Scientist: The target is adenylate cyclase from Oscillatoriales: MDGTVISDAVNLASRVESLTKNYGVSLLITQPTYSRLKNPSQYAIRTLDTVKVKGKSEAVTVYEVFDADPLEIKEGKLATLELFAEARALYSGGKLFEAARLFEECGRQNQGDRVAKIYWERCQSALVTRTKIKDRLHNLN

The starting minibinder is: MSVIERLREINREATAIADAFLEDYEKGKKGGIGVYLDKLRRLQRRMAKIDAEDDEEEEAFFIYDLILGVYIELIEEELESQ

This is the structural model for those sequences.
Amino acid sequence: MDGTVISDAVNLASRVESLTKNYGVSLLITQPTYSRLKNPSQYAIRTLDTVKVKGKSEAVTVYEVFDADPLEIKEGKLATLELFAEARALYSGGKLFEAARLFEECGRQNQGDRVAKIYWERCQSALVTRTKIKDRLHNLN
Amino acid sequence: MSVIERLREINREATAIADAFLEDYEKGKKGGIGVYLDKLRRLQRRMAKIDAEDDEEEEAFFIYDLILGVYIELIEEELESQ
């Protein structure tokens, strides 16, 4: 029992640390922490990812807190909150071309949004593969 | 075998499965599409168990997972169209 609880907490903390480094963001918090905020609207927050964690059967939502970002970048993220959320919804639904277009627009409006650039690059990598397979299917028909 | 090498191996296996599907498609063989999907879904479960240890491995994981999803989606679409 104690070993399982400690193992789960360590796995989650390790995953959050890894994601923080990967995305190059100031602060990530998890769904339980987000739920305990008295007034989340007073913070600069956006949903960043939903990830699987060892020892958990359900995905964990992580949020980026960007209050500490340089003002220009913070304001850019605030201005693109809805666009970024829509892009992520499309990404999660497998609409990679549409998601890529919206992530690209997020990056165009806010050059300092490294997360949007990372998501765009992921979409592009997968779209290259999709195009190759579809071209082969068309050429064979 | 390192984490990055295991991720690369899964991606190579997924690509080989997609290629085998396309070869069957070229020959007009319609049977067995479900076998390819089962193999790809097993690779998804295998990859889900790998813990990335650094930034390069994390990003490779995300990209290869999307690519695996593309293979599954395209083969599912073909199965449904027939």

Every structure and binding outcome here is predicted, and none is measured.

True or false: Glu26Lys + Ile63Met would cost the binder some predicted binding.

Colleague: True, a great deal. Binder Glu26 originally rests against target Leu140, and Ile63 against target Arg122. The variant has no reliable pose, so neither replacement can be singled out.

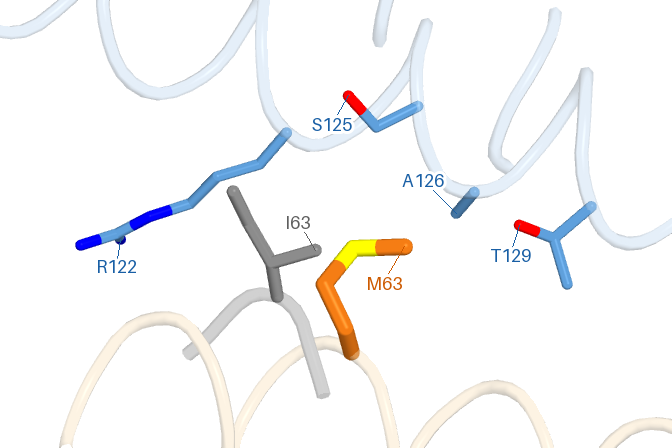
Ile63Met near target Arg122 and Ala126, with the old side chain gray, the new one orange and target residues blue. In every panel, a dashed line is a polar contact in that particular model; the text follows the consensus of the predictions, so the two can differ.

Scientist: Does Val70Glu + Leu74Lys improve predicted binding?

Colleague: No, it is a large regression, with no dependable placement. Both original side chains pack against target Arg130, and Leu74 also meets Ile133 and Lys134. Charges probably suit this nonpolar packing poorly.

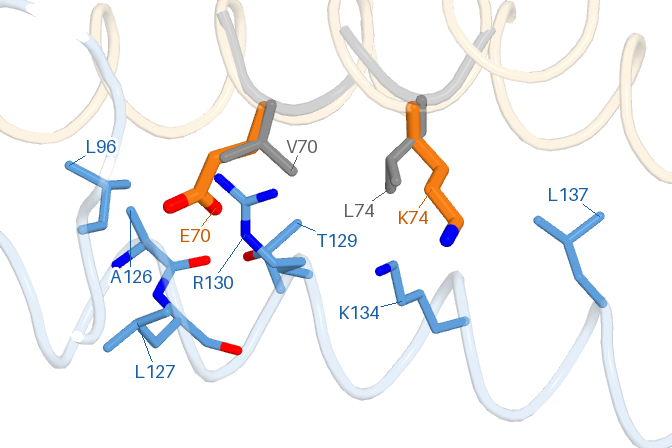
Val70Glu + Leu74Lys, laid onto the template's pose, near target Arg130 and Lys134.

Scientist: Is it correct that Glu26Arg alone outperforms the template in the predictions?

Colleague: Incorrect; it underperforms. Arginine keeps the contact with target Leu140, while binder Asp51 loses touch with target Lys54. The contacts offer no clear local cause.

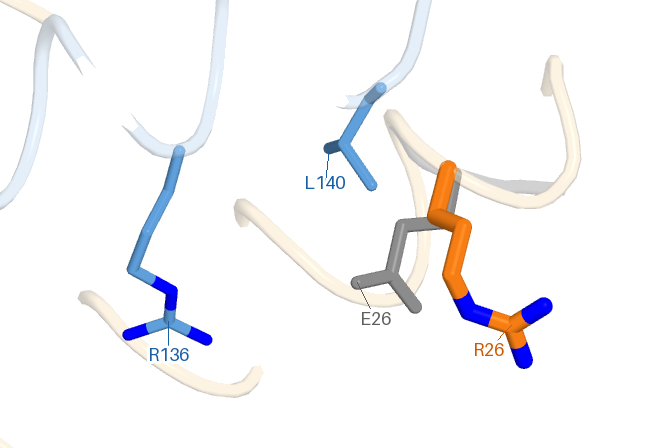
Glu26Arg beside target Arg136 and Leu140.

Scientist: True or false: Phe21Tyr would weaken predicted binding.

Colleague: True. Phenylalanine, in the binder's first helix, just grazes target Leu137, while tyrosine makes no lasting contact. The added hydroxyl may be unwelcome beside a hydrophobic residue.

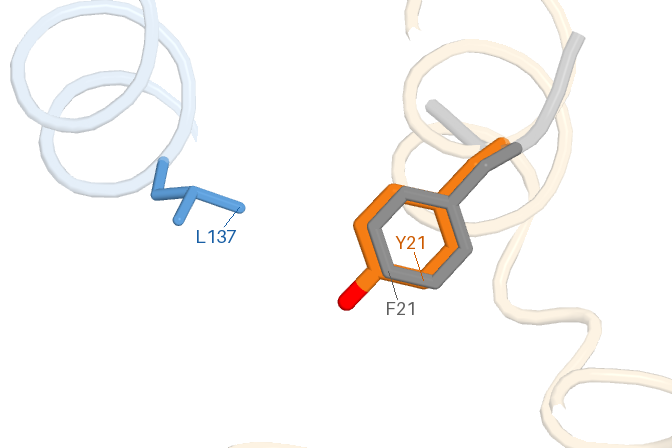
Phe21Tyr beside target Leu137.

Scientist: Is Glu59Tyr + Glu73Ser a predicted improvement?

Colleague: No, a major setback, leaving no trustworthy pose. These glutamates in the binder's third helix form salt bridges with target Arg122 and Arg130, respectively. Neutral side chains cannot supply that charge pairing, though either loss could dominate.

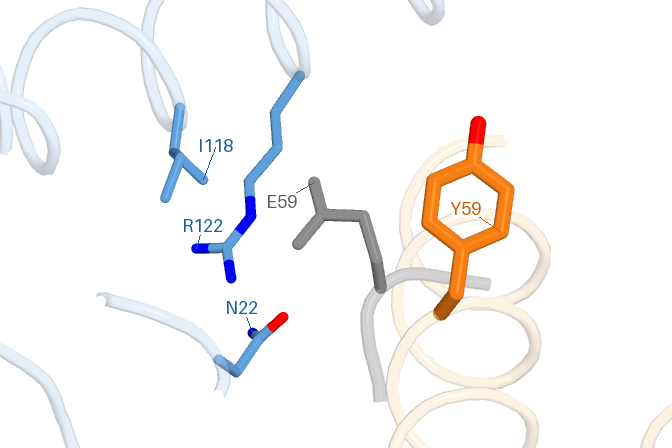
Glu59Tyr near target Asn22, Ile118 and Arg122.

Scientist: Would Leu22Glu be expected to outperform the template?

Colleague: No, it falls far behind and cannot be placed with confidence. Binder Leu22 nestles against target Ile133, Arg136 and Leu137. Burying a carboxylate on that largely greasy patch is probably costly, even beside an arginine.

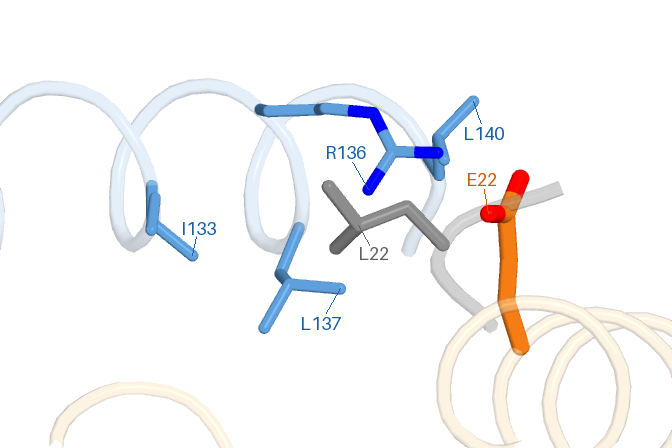
Leu22Glu among target Ile133, Arg136 and Leu137.

Scientist: True or false: Leu22Ile would give up some predicted binding.

Colleague: True. Isoleucine still meets target Ile133 and Arg136 but misses Leu137. It branches closer to the backbone than leucine, which suggests that shape matters here as well as hydrophobicity.

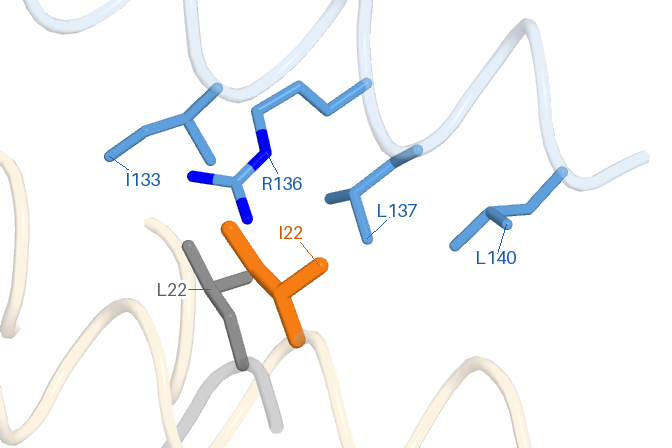
Leu22Ile among target Ile133, Arg136 and Leu137.

Scientist: Does Asp51Glu improve predicted binding?

Colleague: Yes, and it becomes the template. This binder loop residue touches target Lys54 before and after. Elsewhere, binder Glu58 gains contact with target Leu19, and binder Phe62 with target Asp49. The longer acid may reach the lysine more comfortably, letting the third helix settle.

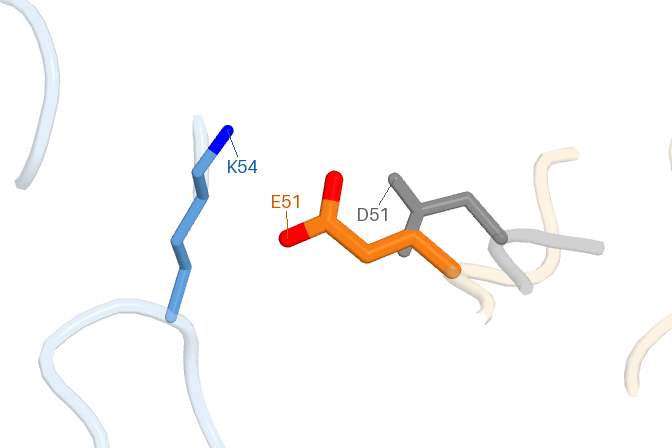
Asp51Glu beside target Lys54.

Scientist: Is it correct that Phe62Ala outperforms this template in the predictions?

Colleague: Correct, so it is carried forward too. The ring lies against target Leu19, Asp49 and Arg122, whereas alanine touches only Arg122. Binder Glu77 gains a salt bridge to target Arg130, while binder Asp55 loses a backbone hydrogen bond with target Asn22. Perhaps removing bulk lets the helix seat better.

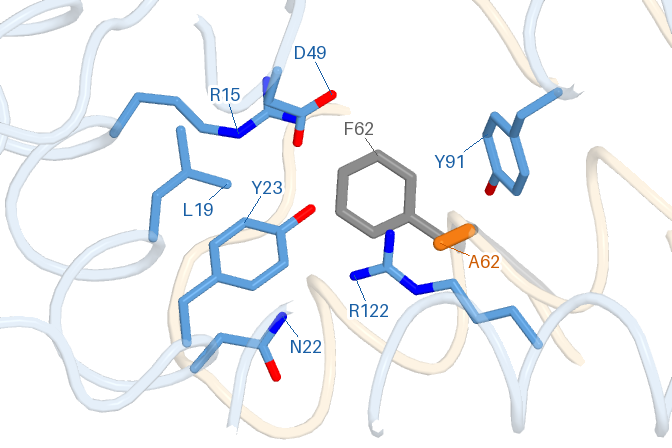
Phe62Ala near target Leu19, Asp49 and Arg122.

Scientist: True or false: Ala62Glu + Tyr71His would reduce predicted binding.

Colleague: True, sharply. Glu62 keeps the contact with target Arg122 and adds a hydrogen bond to target Tyr91, but His71 only brushes target Thr129 and Ile133, where tyrosine packs. Despite some gains elsewhere, binder Leu22 loses target Ile133, and binder Glu58 loses target Leu19 and Asn22. Poorer packing may outweigh the new bond, though neither replacement is isolated.

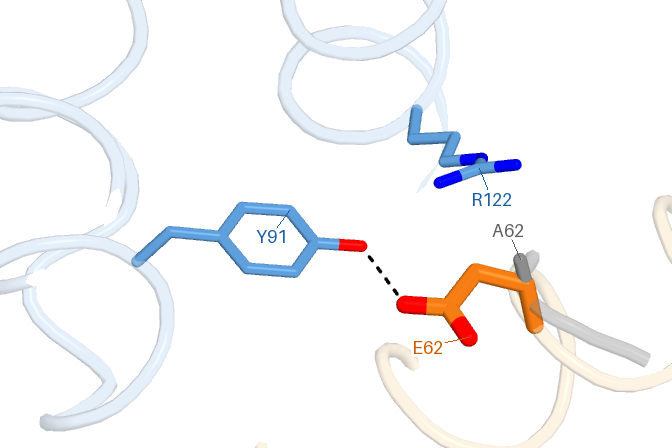
Ala62Glu beside target Tyr91 and Arg122.

Scientist: Does Glu58Ser represent a predicted improvement?

Colleague: No, a regression. Binder Glu58 forms a salt bridge with target Arg15, hydrogen bonds to Ser18 and lies against Leu19 and Asn22. Serine manages only a hydrogen bond to Arg15. A new backbone hydrogen bond between binder Asp54 and target Ser18 apparently cannot offset the lost reach and charge.

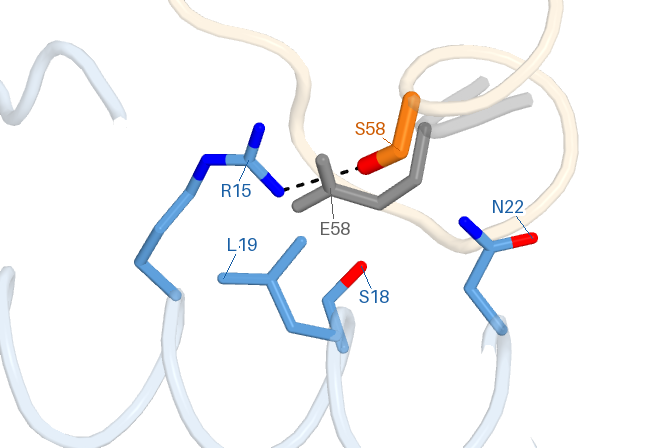
Glu58Ser near target Arg15, Ser18, Leu19 and Asn22.

Scientist: Is Asp55Ala predicted to beat the template?

Colleague: No, the two are on par, so the template stays. Either side chain rests against target Lys21 and Asn22, suggesting that the charge contributes little here.

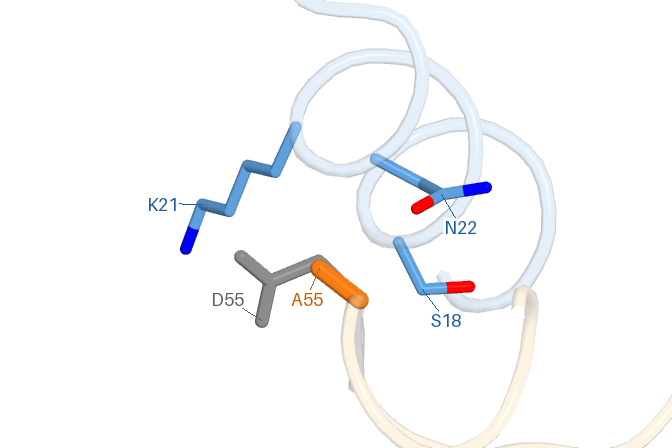
Asp55Ala beside target Lys21 and Asn22.

Scientist: True or false: Glu26Asp + Glu73Lys would cost predicted binding.

Colleague: True, heavily, and no credible pose emerges. In this template, binder Glu26 pairs with target Arg136 and touches Leu140, while binder Glu73 pairs with target Arg130. Lysine could repel Arg130, and aspartate might fall short of Arg136; their effects cannot be separated.

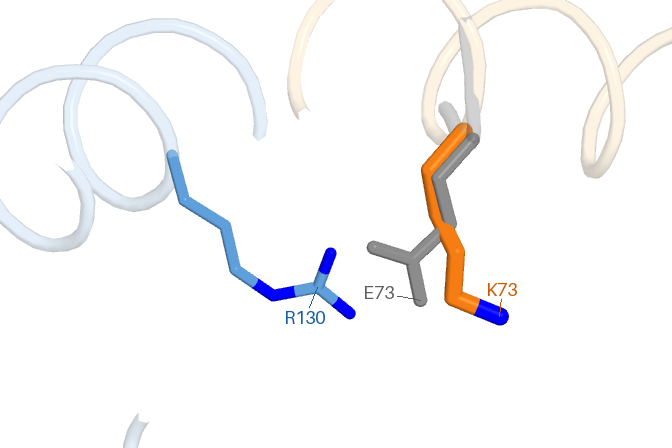
Glu73Lys, laid onto the template's pose, beside target Arg130.

Scientist: Does Leu66Glu improve predicted binding?

Colleague: No, it is far worse and has no convincing pose. Binder Leu66 sits mid-helix against target Tyr91, Arg122 and Ala126. Glutamate would probably shed its surrounding water there without enough compensation.

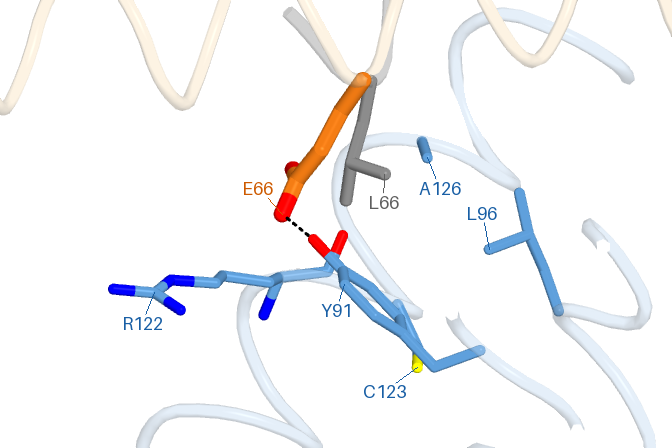
Leu66Glu among target Tyr91, Arg122 and Ala126.

Scientist: Is it correct that Glu26Met outperforms the template in the predictions?

Colleague: Incorrect; it underperforms. Methionine preserves the contact with target Leu140 but forfeits the salt bridge to Arg136. That may contribute in this template, without showing that the position requires an acid.

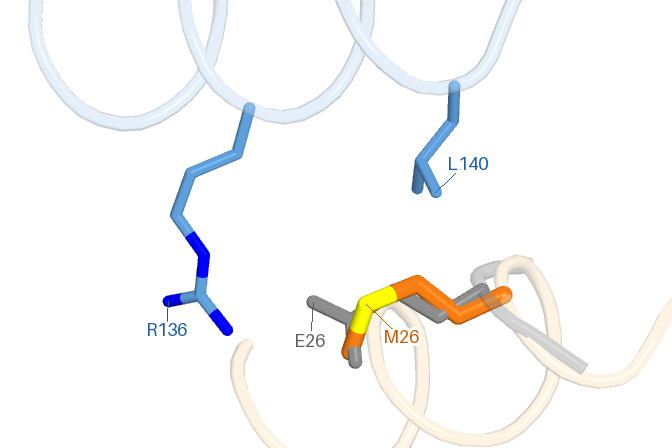
Glu26Met beside target Arg136 and Leu140.

Scientist: True or false: Glu26Arg + Leu68Ile would lose predicted binding.

Colleague: False; it gains, and becomes the template. Arg26 keeps target Leu140 and gives up the salt bridge to Arg136, while binder residue 68 has no stable target contact in either form. The contacts do not explain the gain. Glu26Arg alone does worse in the starting design, so Leu68Ile, the intervening replacements or their combination could be responsible.

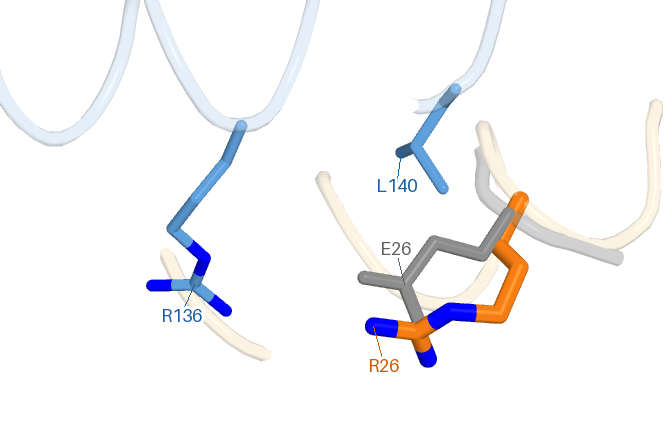
Glu26Arg beside target Arg136 and Leu140.

Scientist: Which design comes out best overall?

Colleague: That last one, carrying Glu26Arg + Asp51Glu + Phe62Ala + Leu68Ile. It is predicted to bind far better than the start, with a confidently modelled interface: MSVIERLREINREATAIADAFLEDYRKGKKGGIGVYLDKLRRLQRRMAKIEAEDDEEEEAFAIYDLIIGVYIELIEEELESQ

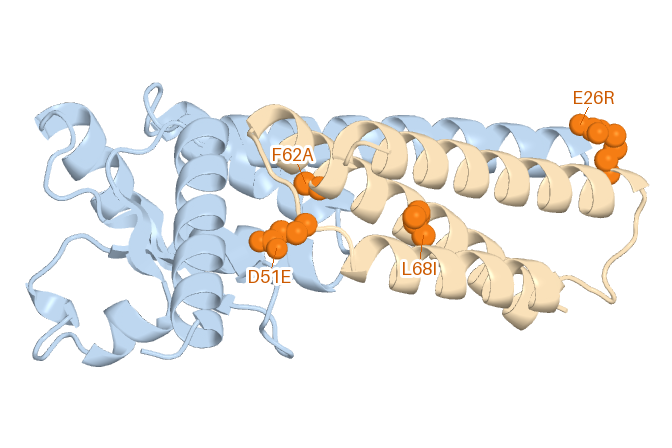
The final complex, with the target pale blue, the binder pale orange and side chains that differ from the start as orange spheres.

Scientist: What does this target want from a binder?

Colleague: The predictions favor nonpolar packing flanked by acids. Binder Leu22 covers target Ile133 and Leu137, with Phe21 alongside, and Leu66 fits against target Tyr91 and Ala126. Binder Val70, Tyr71 and Leu74 continue the packing along target Thr129 to Lys134, though their replacements are only assessed in pairs.

Glutamates meet the target's positive charges: binder Glu58 pairs with Arg15, Glu59 with Arg122, and Glu73 and Glu77 with Arg130, while Glu51 reaches Lys54. Alanine is preferred to phenylalanine at binder position 62, position 55 tolerates alanine, and the choice at 26 appears to depend on context.

The predictions argue against charge at binder positions 22 and 66, isoleucine at 22, tyrosine at 21 and serine at 58. Paired replacements also suggest avoiding charge at 70 and 74, and keeping the acids at 59 and 73.